# Shaping a minibinder against an AAA family ATPase

Target, an AAA family ATPase from a Chloroflexota bacterium (possibly a single domain): MPTIIVTGPVGVGKTTVAAEMGYLLVAKKQPVATVDFDQLTACYPRPTDDDRWGTKLGLMNLAALWKNYQAAGARRLIVARVIESRFELGGFRDAIPGADILLVRLRAVPATLQQRVRHRGQGVGMDWHLNRAVELAAEMDAHPVEDMLVETEGREPTTIAEDILQRAGWLNLREPRLSG

Starting minibinder, 72 residues: GKRPPTKEDKEFLLRLAEAVAKIPGKKYLKKDVEDYARFIFLKMGGKEEVIEKLKSDDPELKDMRKALKEIL

Structure prediction before any mutation:
Amino acid sequence: MPTIIVTGPVGVGKTTVAAEMGYLLVAKKQPVATVDFDQLTACYPRPTDDDRWGTKLGLMNLAALWKNYQAAGARRLIVARVIESRFELGGFRDAIPGADILLVRLRAVPATLQQRVRHRGQGVGMDWHLNRAVELAAEMDAHPVEDMLVETEGREPTTIAEDILQRAGWLNLREPRLSG
Amino acid sequence: GKRPPTKEDKEFLLRLAEAVAKIPGKKYLKKDVEDYARFIFLKMGGKEEVIEKLKSDDPELKDMRKALKEIL
């Protein structure tokens, strides 16, 4: 089950790039589903005291969601999520039976992350998001876990998305071959 | 400041990570478990710091407390 998880610090553009990857595959008529994992965790109050961040619930929701997407014809999955340790991938493998996960980390310099956070208008909690963007970027650089690192500085989301799909081998499924 | 992990820290944290990986019965790659040992060090510290933090009743640490009992 080909799966790409797009990770990186707050403000790096994970959700936007994942969406652009989906659009490119749609344009090539490749069946795909895209998921912003944070949307699967937004249930309050938390159902148990051992799921403070909603990750356990989010994975249960992902499993159910994927069953429906697969029944609808999806053959590839793209997930946007902060991943700080490869241990977190175990839950994704359980939720998506037979998952072949490629972990892609997007990167930008702290100033650019902060600029992007300000442009998105996080509303309440803007200062927290600005500080978290810098902290998380530094932590991910100190403990890199990705299979593929992608620099985003000075690049449009569509270009980044195409780069990822090309390097993952997802675009060459449809390229014409020259007859020899 | 932070200190580098000792050999004892690395060995302990790997044993702890392996024990945590068995609790839910999930499929973990060896590389993922090794990564988790390093991640525990970054977030919690070495052997002594982890044992001290696991004395708390924080529900988020439940699986790690259970794993600690298995390796002690």
């Amino acid at each position: 089950m080909p799966t790409i998880i797009v990770t990186g610090p707050v403000g790096v553009g994970k959700t936007t790039v994942a969406a652009e990857m989906g659009y490119l595959l749609v344009a090539k008529k490749q069946p795909v589903a895209t998921v912003d994992f944070d949307q699967l965790t937004a249930c309050y109050p938390r159902p148990t005291d051992d799921d403070r961040w909603g990750t356990k619930l989010g994975l249960m929701n992902l499993a159910a969601l994927w069953k429906n997407y697969q029944a609808a014809g999806a053959r590839r999955l793209i997930v946007a999520r902060v991943i700080e340790s490869r241990f977190e991938l175990g839950g994704f493998r359980d939720a998506i039976p037979g998952a072949d996960i490629l972990l892609v980390r997007l990167r930008a310099v702290p100033a650019t992350l902060q600029q992007r956070v300000r442009h998105r208008g996080q509303g309440v909690g803007m200062d927290w998001h600005l500080n978290r963007a810098v902290e998380l970027a530094a932590e991910m650089d100190a403990h890199p876990v990705e299979d593929m690192l992608v620099e985003t500085e000075g690049r449009e989301p569509t270009t980044i998305a195409e780069d990822i799909l090309q390097r993952a081998g997802w675009l060459n499924l449809r390229e014409p071959r020259l007859s020899g | 400041g932070k200190r580098p992990p000792t050999k004892e820290d690395k060995e302990f944290l790997l044993r702890l990570a392996e024990a945590v990986a068995k609790i839910p019965g999930k499929k973990y790659l060896k590389k993922d478990v090794e990564d988790y040992a390093r991640f525990i060090f970054l977030k919690m510290g070495g052997k002594e710091e982890v044992i001290e933090k696991l004395k708390s009743d924080d529900p988020e640490l439940k699986d790690m407390r259970k794993a600690l009992k298995e390796i002690l």

The site centred on the target's Phe87, against which binder Val20, Ala21, Tyr28 and Tyr36 packed. Nearby, target Arg86, Arg93 and Asp94 met a binder loop and the start of helix 2. That helix continued across target Glu84, Ser85, Glu139 and His143, while the start of binder helix 4 met a target loop running from Asp49 to Arg52.

Every structure and binding effect described here was computed, not measured. Each step applied a set of swaps to the incumbent, the best binder so far.

## Helix 4 and the Phe87 patch

Following Tyr28Lys/Asp58Glu/Pro59Ala/Glu60Asp, the binder was predicted to bind far more weakly. No reliable pose emerged, leaving the old contacts as the only guide. Binder Tyr28 had covered target Phe87 and Gly90, while binder Asp58, Pro59 and Glu60 had held the Asp49–Arg52 loop. Both acids kept their charge, so altered reach or lost packing may have been responsible.

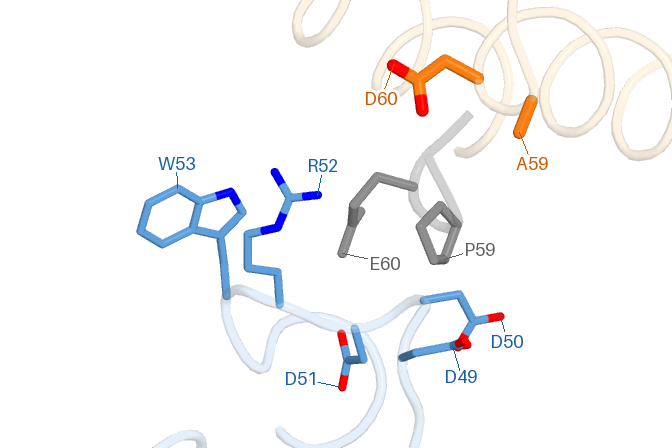
Glu60Asp and Pro59Ala laid onto the incumbent's pose near target Asp49, Asp50 and Arg52, with old side chains gray, new ones orange and target residues blue. Each close-up shows one of several predicted models, with close polar atoms joined by dashes; some don't hold up in repeat predictions, and the text doesn't count them.

The predicted effect of Leu29Trp/Glu60Trp, judged against the incumbent, was a large reduction in binding. Binder Leu29 had rested on target Arg93, and binder Glu60 had hydrogen-bonded to the backbone of target Arg52. The variant could not be placed with confidence; tryptophan plausibly crowded these positions and could not replace the carboxylate as an acceptor.

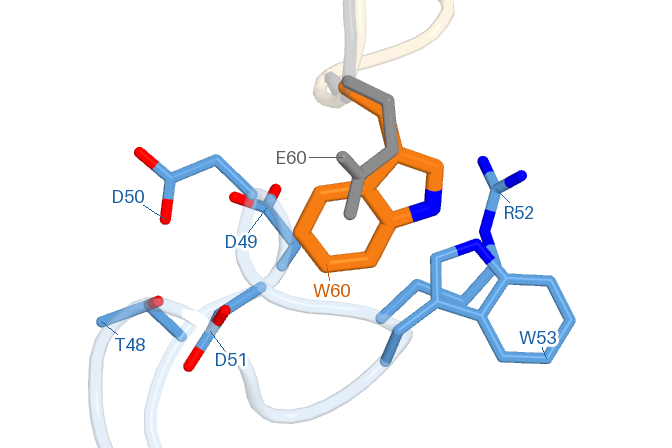
Glu60Trp overlaid on the incumbent's pose beside target Asp50, Asp51 and Arg52.

Under Lys27Trp/Tyr36Leu, interaction with the target was predicted to be strongly disfavoured. Binder Lys27 had only grazed target Gly90, Arg93 and Asp94, whereas binder Tyr36 had lain against target Phe87. Losing that aromatic pairing was a reasonable suspect, though without a dependable pose the added tryptophan could not be excluded.

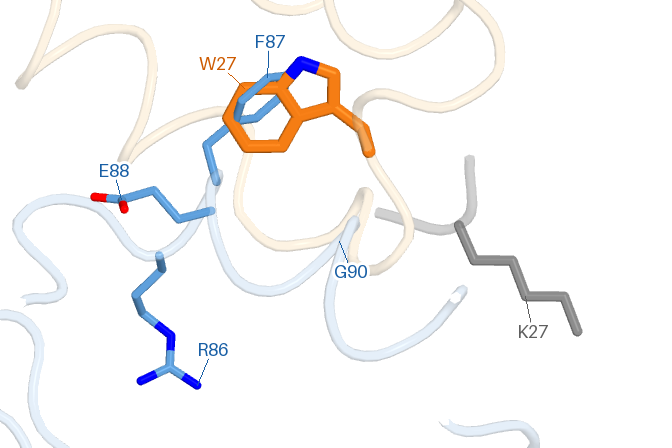
Lys27Trp overlaid on the incumbent's pose near target Arg86, Phe87 and Gly90.

Asp58Leu/Glu60Pro was evaluated next, and the computed call was strongly unfavourable. The swaps removed the acids that had formed a salt bridge and a backbone hydrogen bond with target Arg52, and the pose became uncertain. Since both faced the same target loop, this step suggested that the region mattered, although proline might also have disturbed helix 4.

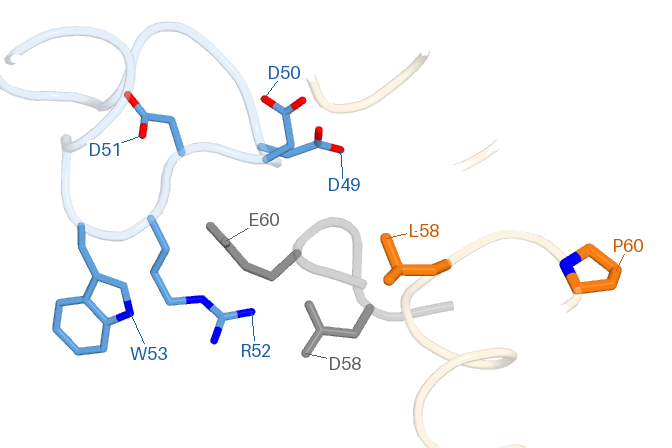
Glu60Pro and Asp58Leu overlaid on the incumbent's pose along target Asp49 to Trp53.

## Helix 2 and the loop before it

When introduced into the binder, Tyr28His/Asp35Ser/Arg38Lys/Lys62Gly severely impaired predicted binding. Binder Asp35 had hydrogen-bonded to target Ser85, His143 and the Arg86 backbone, a network that serine was probably too short to span. Binder Lys62 had paired with target Asp50 and binder Tyr28 with target Phe87, while binder Arg38 had scarcely reached target His143. With no settled pose, the losses could not be separated.

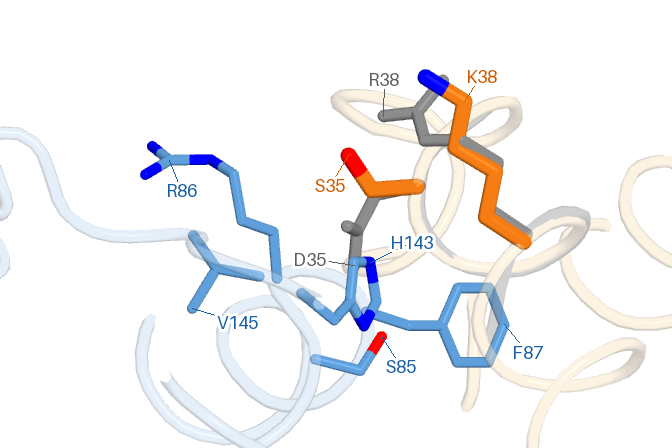
Asp35Ser and Arg38Lys overlaid on the incumbent's pose near target Ser85, Arg86 and His143.

Following Ala17Leu/Leu29Pro/Lys31Arg/Tyr36His, modelled binding was much weaker, and no convincing pose was found. Binder Ala17 had merely brushed target Phe87, and arginine at binder position 31 retained a positive charge that had sat near target Arg86. Proline may have distorted the loop facing target Arg93, and histidine offered target Phe87 a smaller, more polar ring.

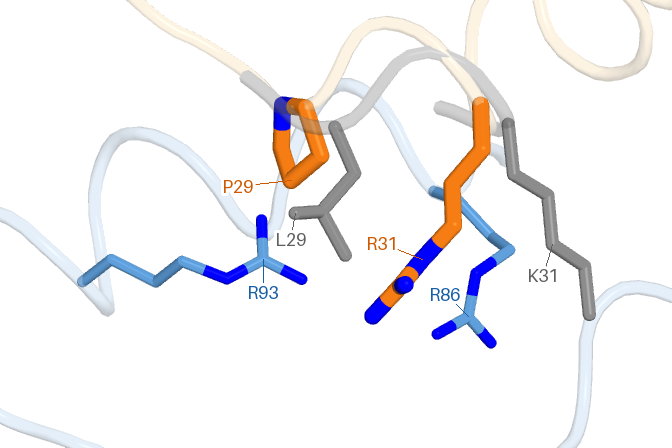
Lys31Arg and Leu29Pro overlaid on the incumbent's pose beside target Arg86 and Arg93.

The predicted effect of Lys31Ser/Asp35Trp was a reduction in binding, though a less severe one. Serine removed the like charge near target Arg86, but tryptophan replaced the carboxylate bonded to target Ser85 and His143. The pose was again unreliable, and any electrostatic relief was apparently outweighed.

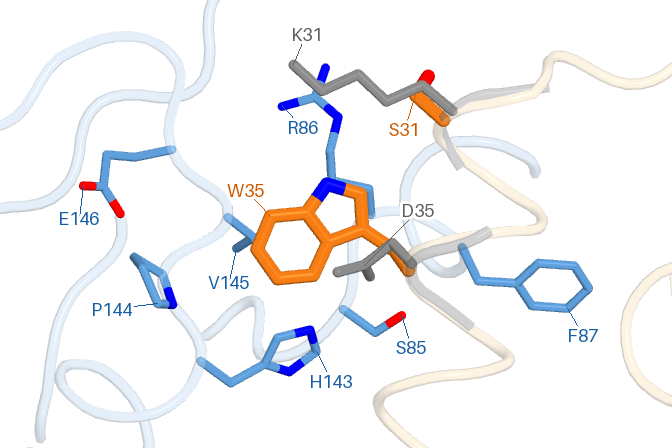
Asp35Trp and Lys31Ser overlaid on the incumbent's pose near target Ser85, Arg86 and His143.

Under Lys26His/Leu29Glu/Lys31Asp/Tyr36Phe, interaction was predicted to be favoured, and this variant became the incumbent. Binder Lys26 had simply leaned on target Asp94; histidine hydrogen-bonded to it and also lay over target Gly90 and Gly91, whose lack of side chains left room for a flat ring. Binder Glu29 kept the packing against target Arg93 and added a salt bridge. Binder Asp31 made no lasting contact but removed the like charge beside target Arg86, and binder Phe36 still met target Phe87. Any of these swaps could have contributed.

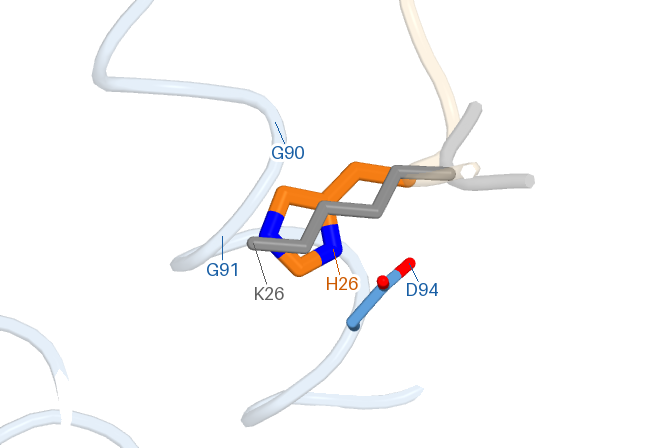
Lys26His beside target Gly90, Gly91 and Asp94.

## The surfaces around Phe87 and His143

Introduced into the new incumbent, Glu29Val/Phe36Ile/Leu42Tyr/Glu60Leu greatly impaired predicted binding. It removed the acid paired with target Arg93, the ring against target Phe87 and the acid bonded to the backbone of target Asp51 and Arg52. It also enlarged the side chain touching target His143. No trustworthy pose remained to show which change mattered.

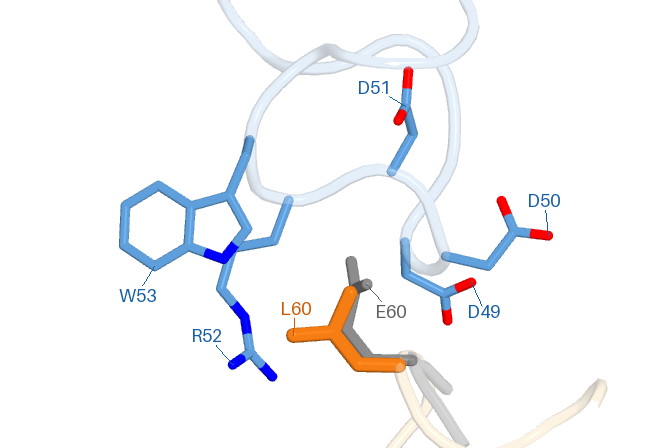
Glu60Leu overlaid on the incumbent's pose beside target Asp50, Asp51 and Arg52.

For Ala21Leu/Tyr28Asp/Asp35Gln/Lys43Gly, the computed call was strongly unfavourable, with the pose unresolved. Leucine may have crowded target Phe87, while aspartate put a charge where a ring had covered it. Glutamine changed the length and charge of the group bonded to target Ser85 and His143. Glycine gave up salt bridges to target Glu84 and Glu139 and may have loosened helix 2.

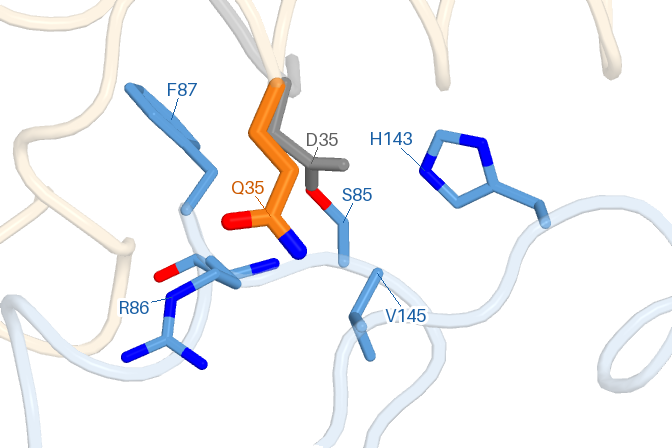
Asp35Gln overlaid on the incumbent's pose near target Ser85, Arg86 and His143.

Following Pro24Lys/Leu42Tyr, the binder was predicted to bind far more strongly, and both swaps were carried forward. Binder Pro24 had made no stable contact, but lysine packed against target Phe87, presumably through its long hydrocarbon stem. Binder Tyr42 covered target Ala142 as well as His143. Elsewhere, binder Lys27 settled onto target Arg93, while binder Asp32 and Lys43 lost their respective salt bridges to target Arg86 and Glu84. Broader packing seemed to outweigh those losses, though neither swap was tested alone. The result also suggested that the earlier setback involving Leu42Tyr arose from its companion swaps.

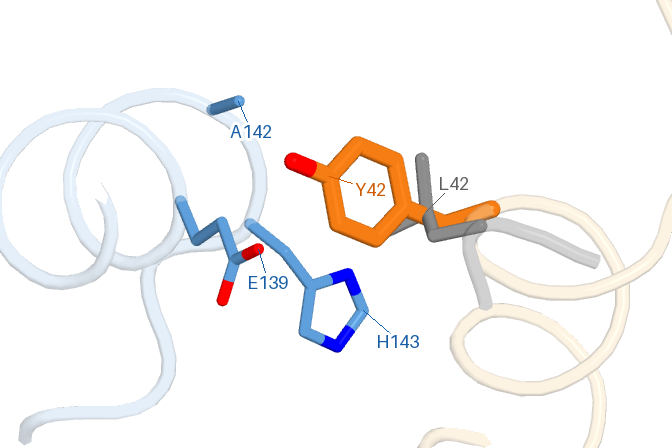
Leu42Tyr beside target Glu139, Ala142 and His143.

## The flanking loops and the central helix

The predicted effect of His26Lys/Glu60Phe, judged against this incumbent, was a large reduction in binding. Restoring lysine removed the ring that had covered target Gly90 and Gly91 and bonded to Asp94. Phenylalanine could not accept the backbone hydrogen bonds from target Asp51 and Arg52. Either loss might explain why no clear pose emerged.

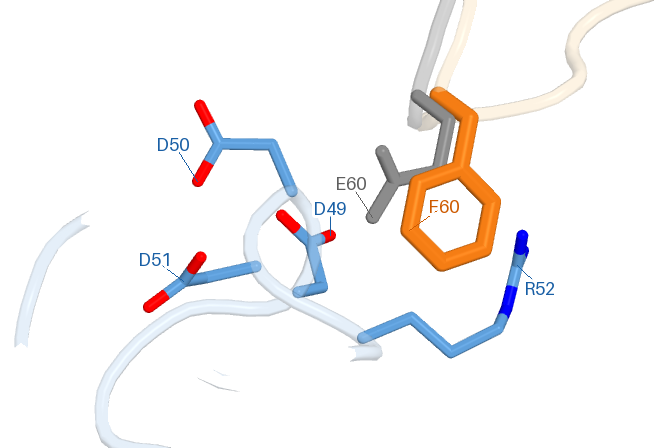
Glu60Phe overlaid on the incumbent's pose along target Asp49 to Arg52.

Under His26Tyr/Asp35Tyr/Phe39Asn/Pro59Tyr, modelled interaction was heavily disfavoured and the placement doubtful. Bulky tyrosines replaced the binder's hydrogen-bonding His26 and Asp35, along with the proline resting on target Asp49 and Asp50. Binder Phe39 had spread across target Glu84, Ser85 and His143, a surface that asparagine probably could not cover.

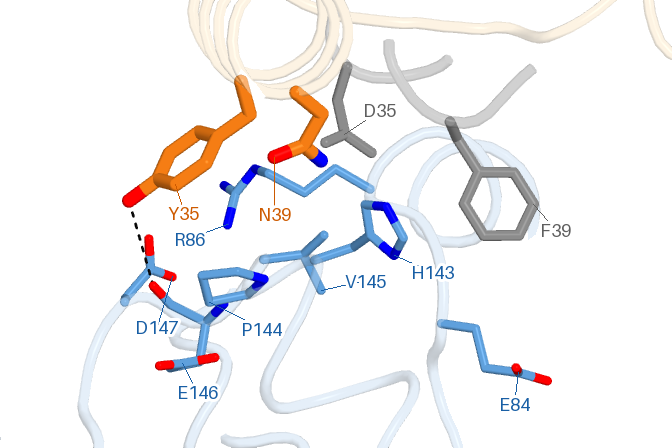
Asp35Tyr and Phe39Asn with target Glu84, Arg86 and His143.

Ala21Val/His26Lys/Phe41Tyr/Glu60Phe was evaluated, and the prediction was strongly unfavourable. It repeated the His26Lys/Glu60Phe pair, which had already sufficed for a large loss. Neither valine facing target Phe87 nor tyrosine at binder position 41, which had lacked a persistent target contact, restored a credible pose.

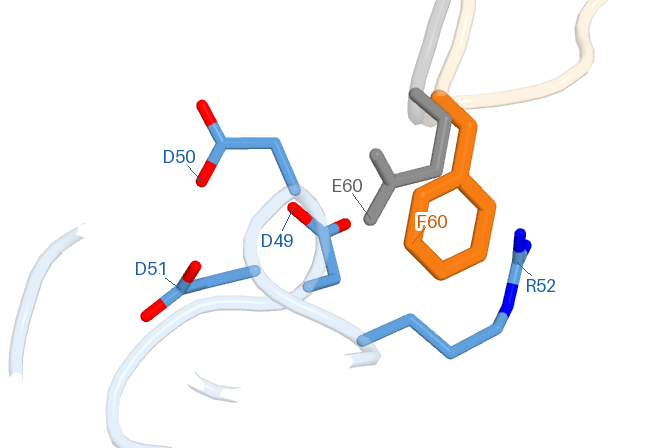
Glu60Phe from this variant overlaid on the incumbent's pose near target Asp50, Asp51 and Arg52.

When introduced together, Asp35Leu/Phe36His sharply impaired predicted binding and left the pose undetermined. Leucine could not hydrogen-bond to target Ser85, Arg86 or His143, and histidine brought polarity to the patch around target Phe87. Each position plausibly received the opposite of the chemistry that suited it.

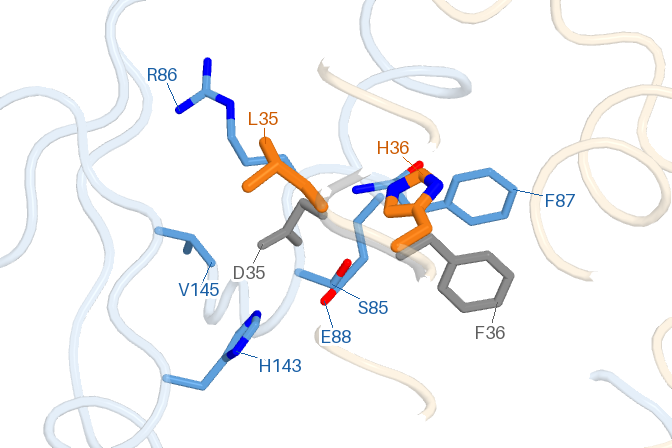
Asp35Leu and Phe36His overlaid on the incumbent's pose near target Ser85, Arg86, Phe87 and His143.

## The whole interface

The best design carried Pro24Lys/Lys26His/Leu29Glu/Lys31Asp/Tyr36Phe/Leu42Tyr and was predicted to bind far better than the start, in a confidently modelled pose.

Final sequence: GKRPPTKEDKEFLLRLAEAVAKIKGHKYEKDDVEDFARFIFYKMGGKEEVIEKLKSDDPELKDMRKALKEIL

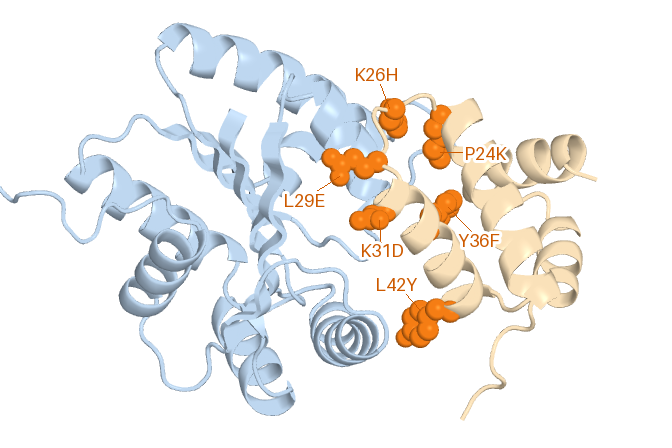
The final complex, with the target pale blue, the binder pale orange and side chains that differ from the start as orange spheres.

The predictions favoured enclosing target Phe87 with the binder's compact Val20 and Ala21, its Lys24, and the aromatic rings of its Tyr28 and Phe36. Beside this patch, they favoured binder His26 against target Gly90, Gly91 and Asp94, acids at binder positions 29 and 32 for target Arg93, and no positive charge at binder position 31. Around target His143, the preferred arrangement was the short carboxylate of binder Asp35, followed by rings at binder positions 39 and 42 and a lysine at 43 reaching target Glu139. Binder Asp58, Pro59, Glu60 and Lys62 held the target's Asp49–Arg52 loop.

Because swaps always came in groups, these individual preferences remained inferences. Still, predicted binding fell in every variant that replaced binder Asp35, Glu60 or Tyr28, or put an aliphatic residue or histidine at binder position 36. The predictions favoured avoiding those changes and adding packing and complementary charge around the existing contacts.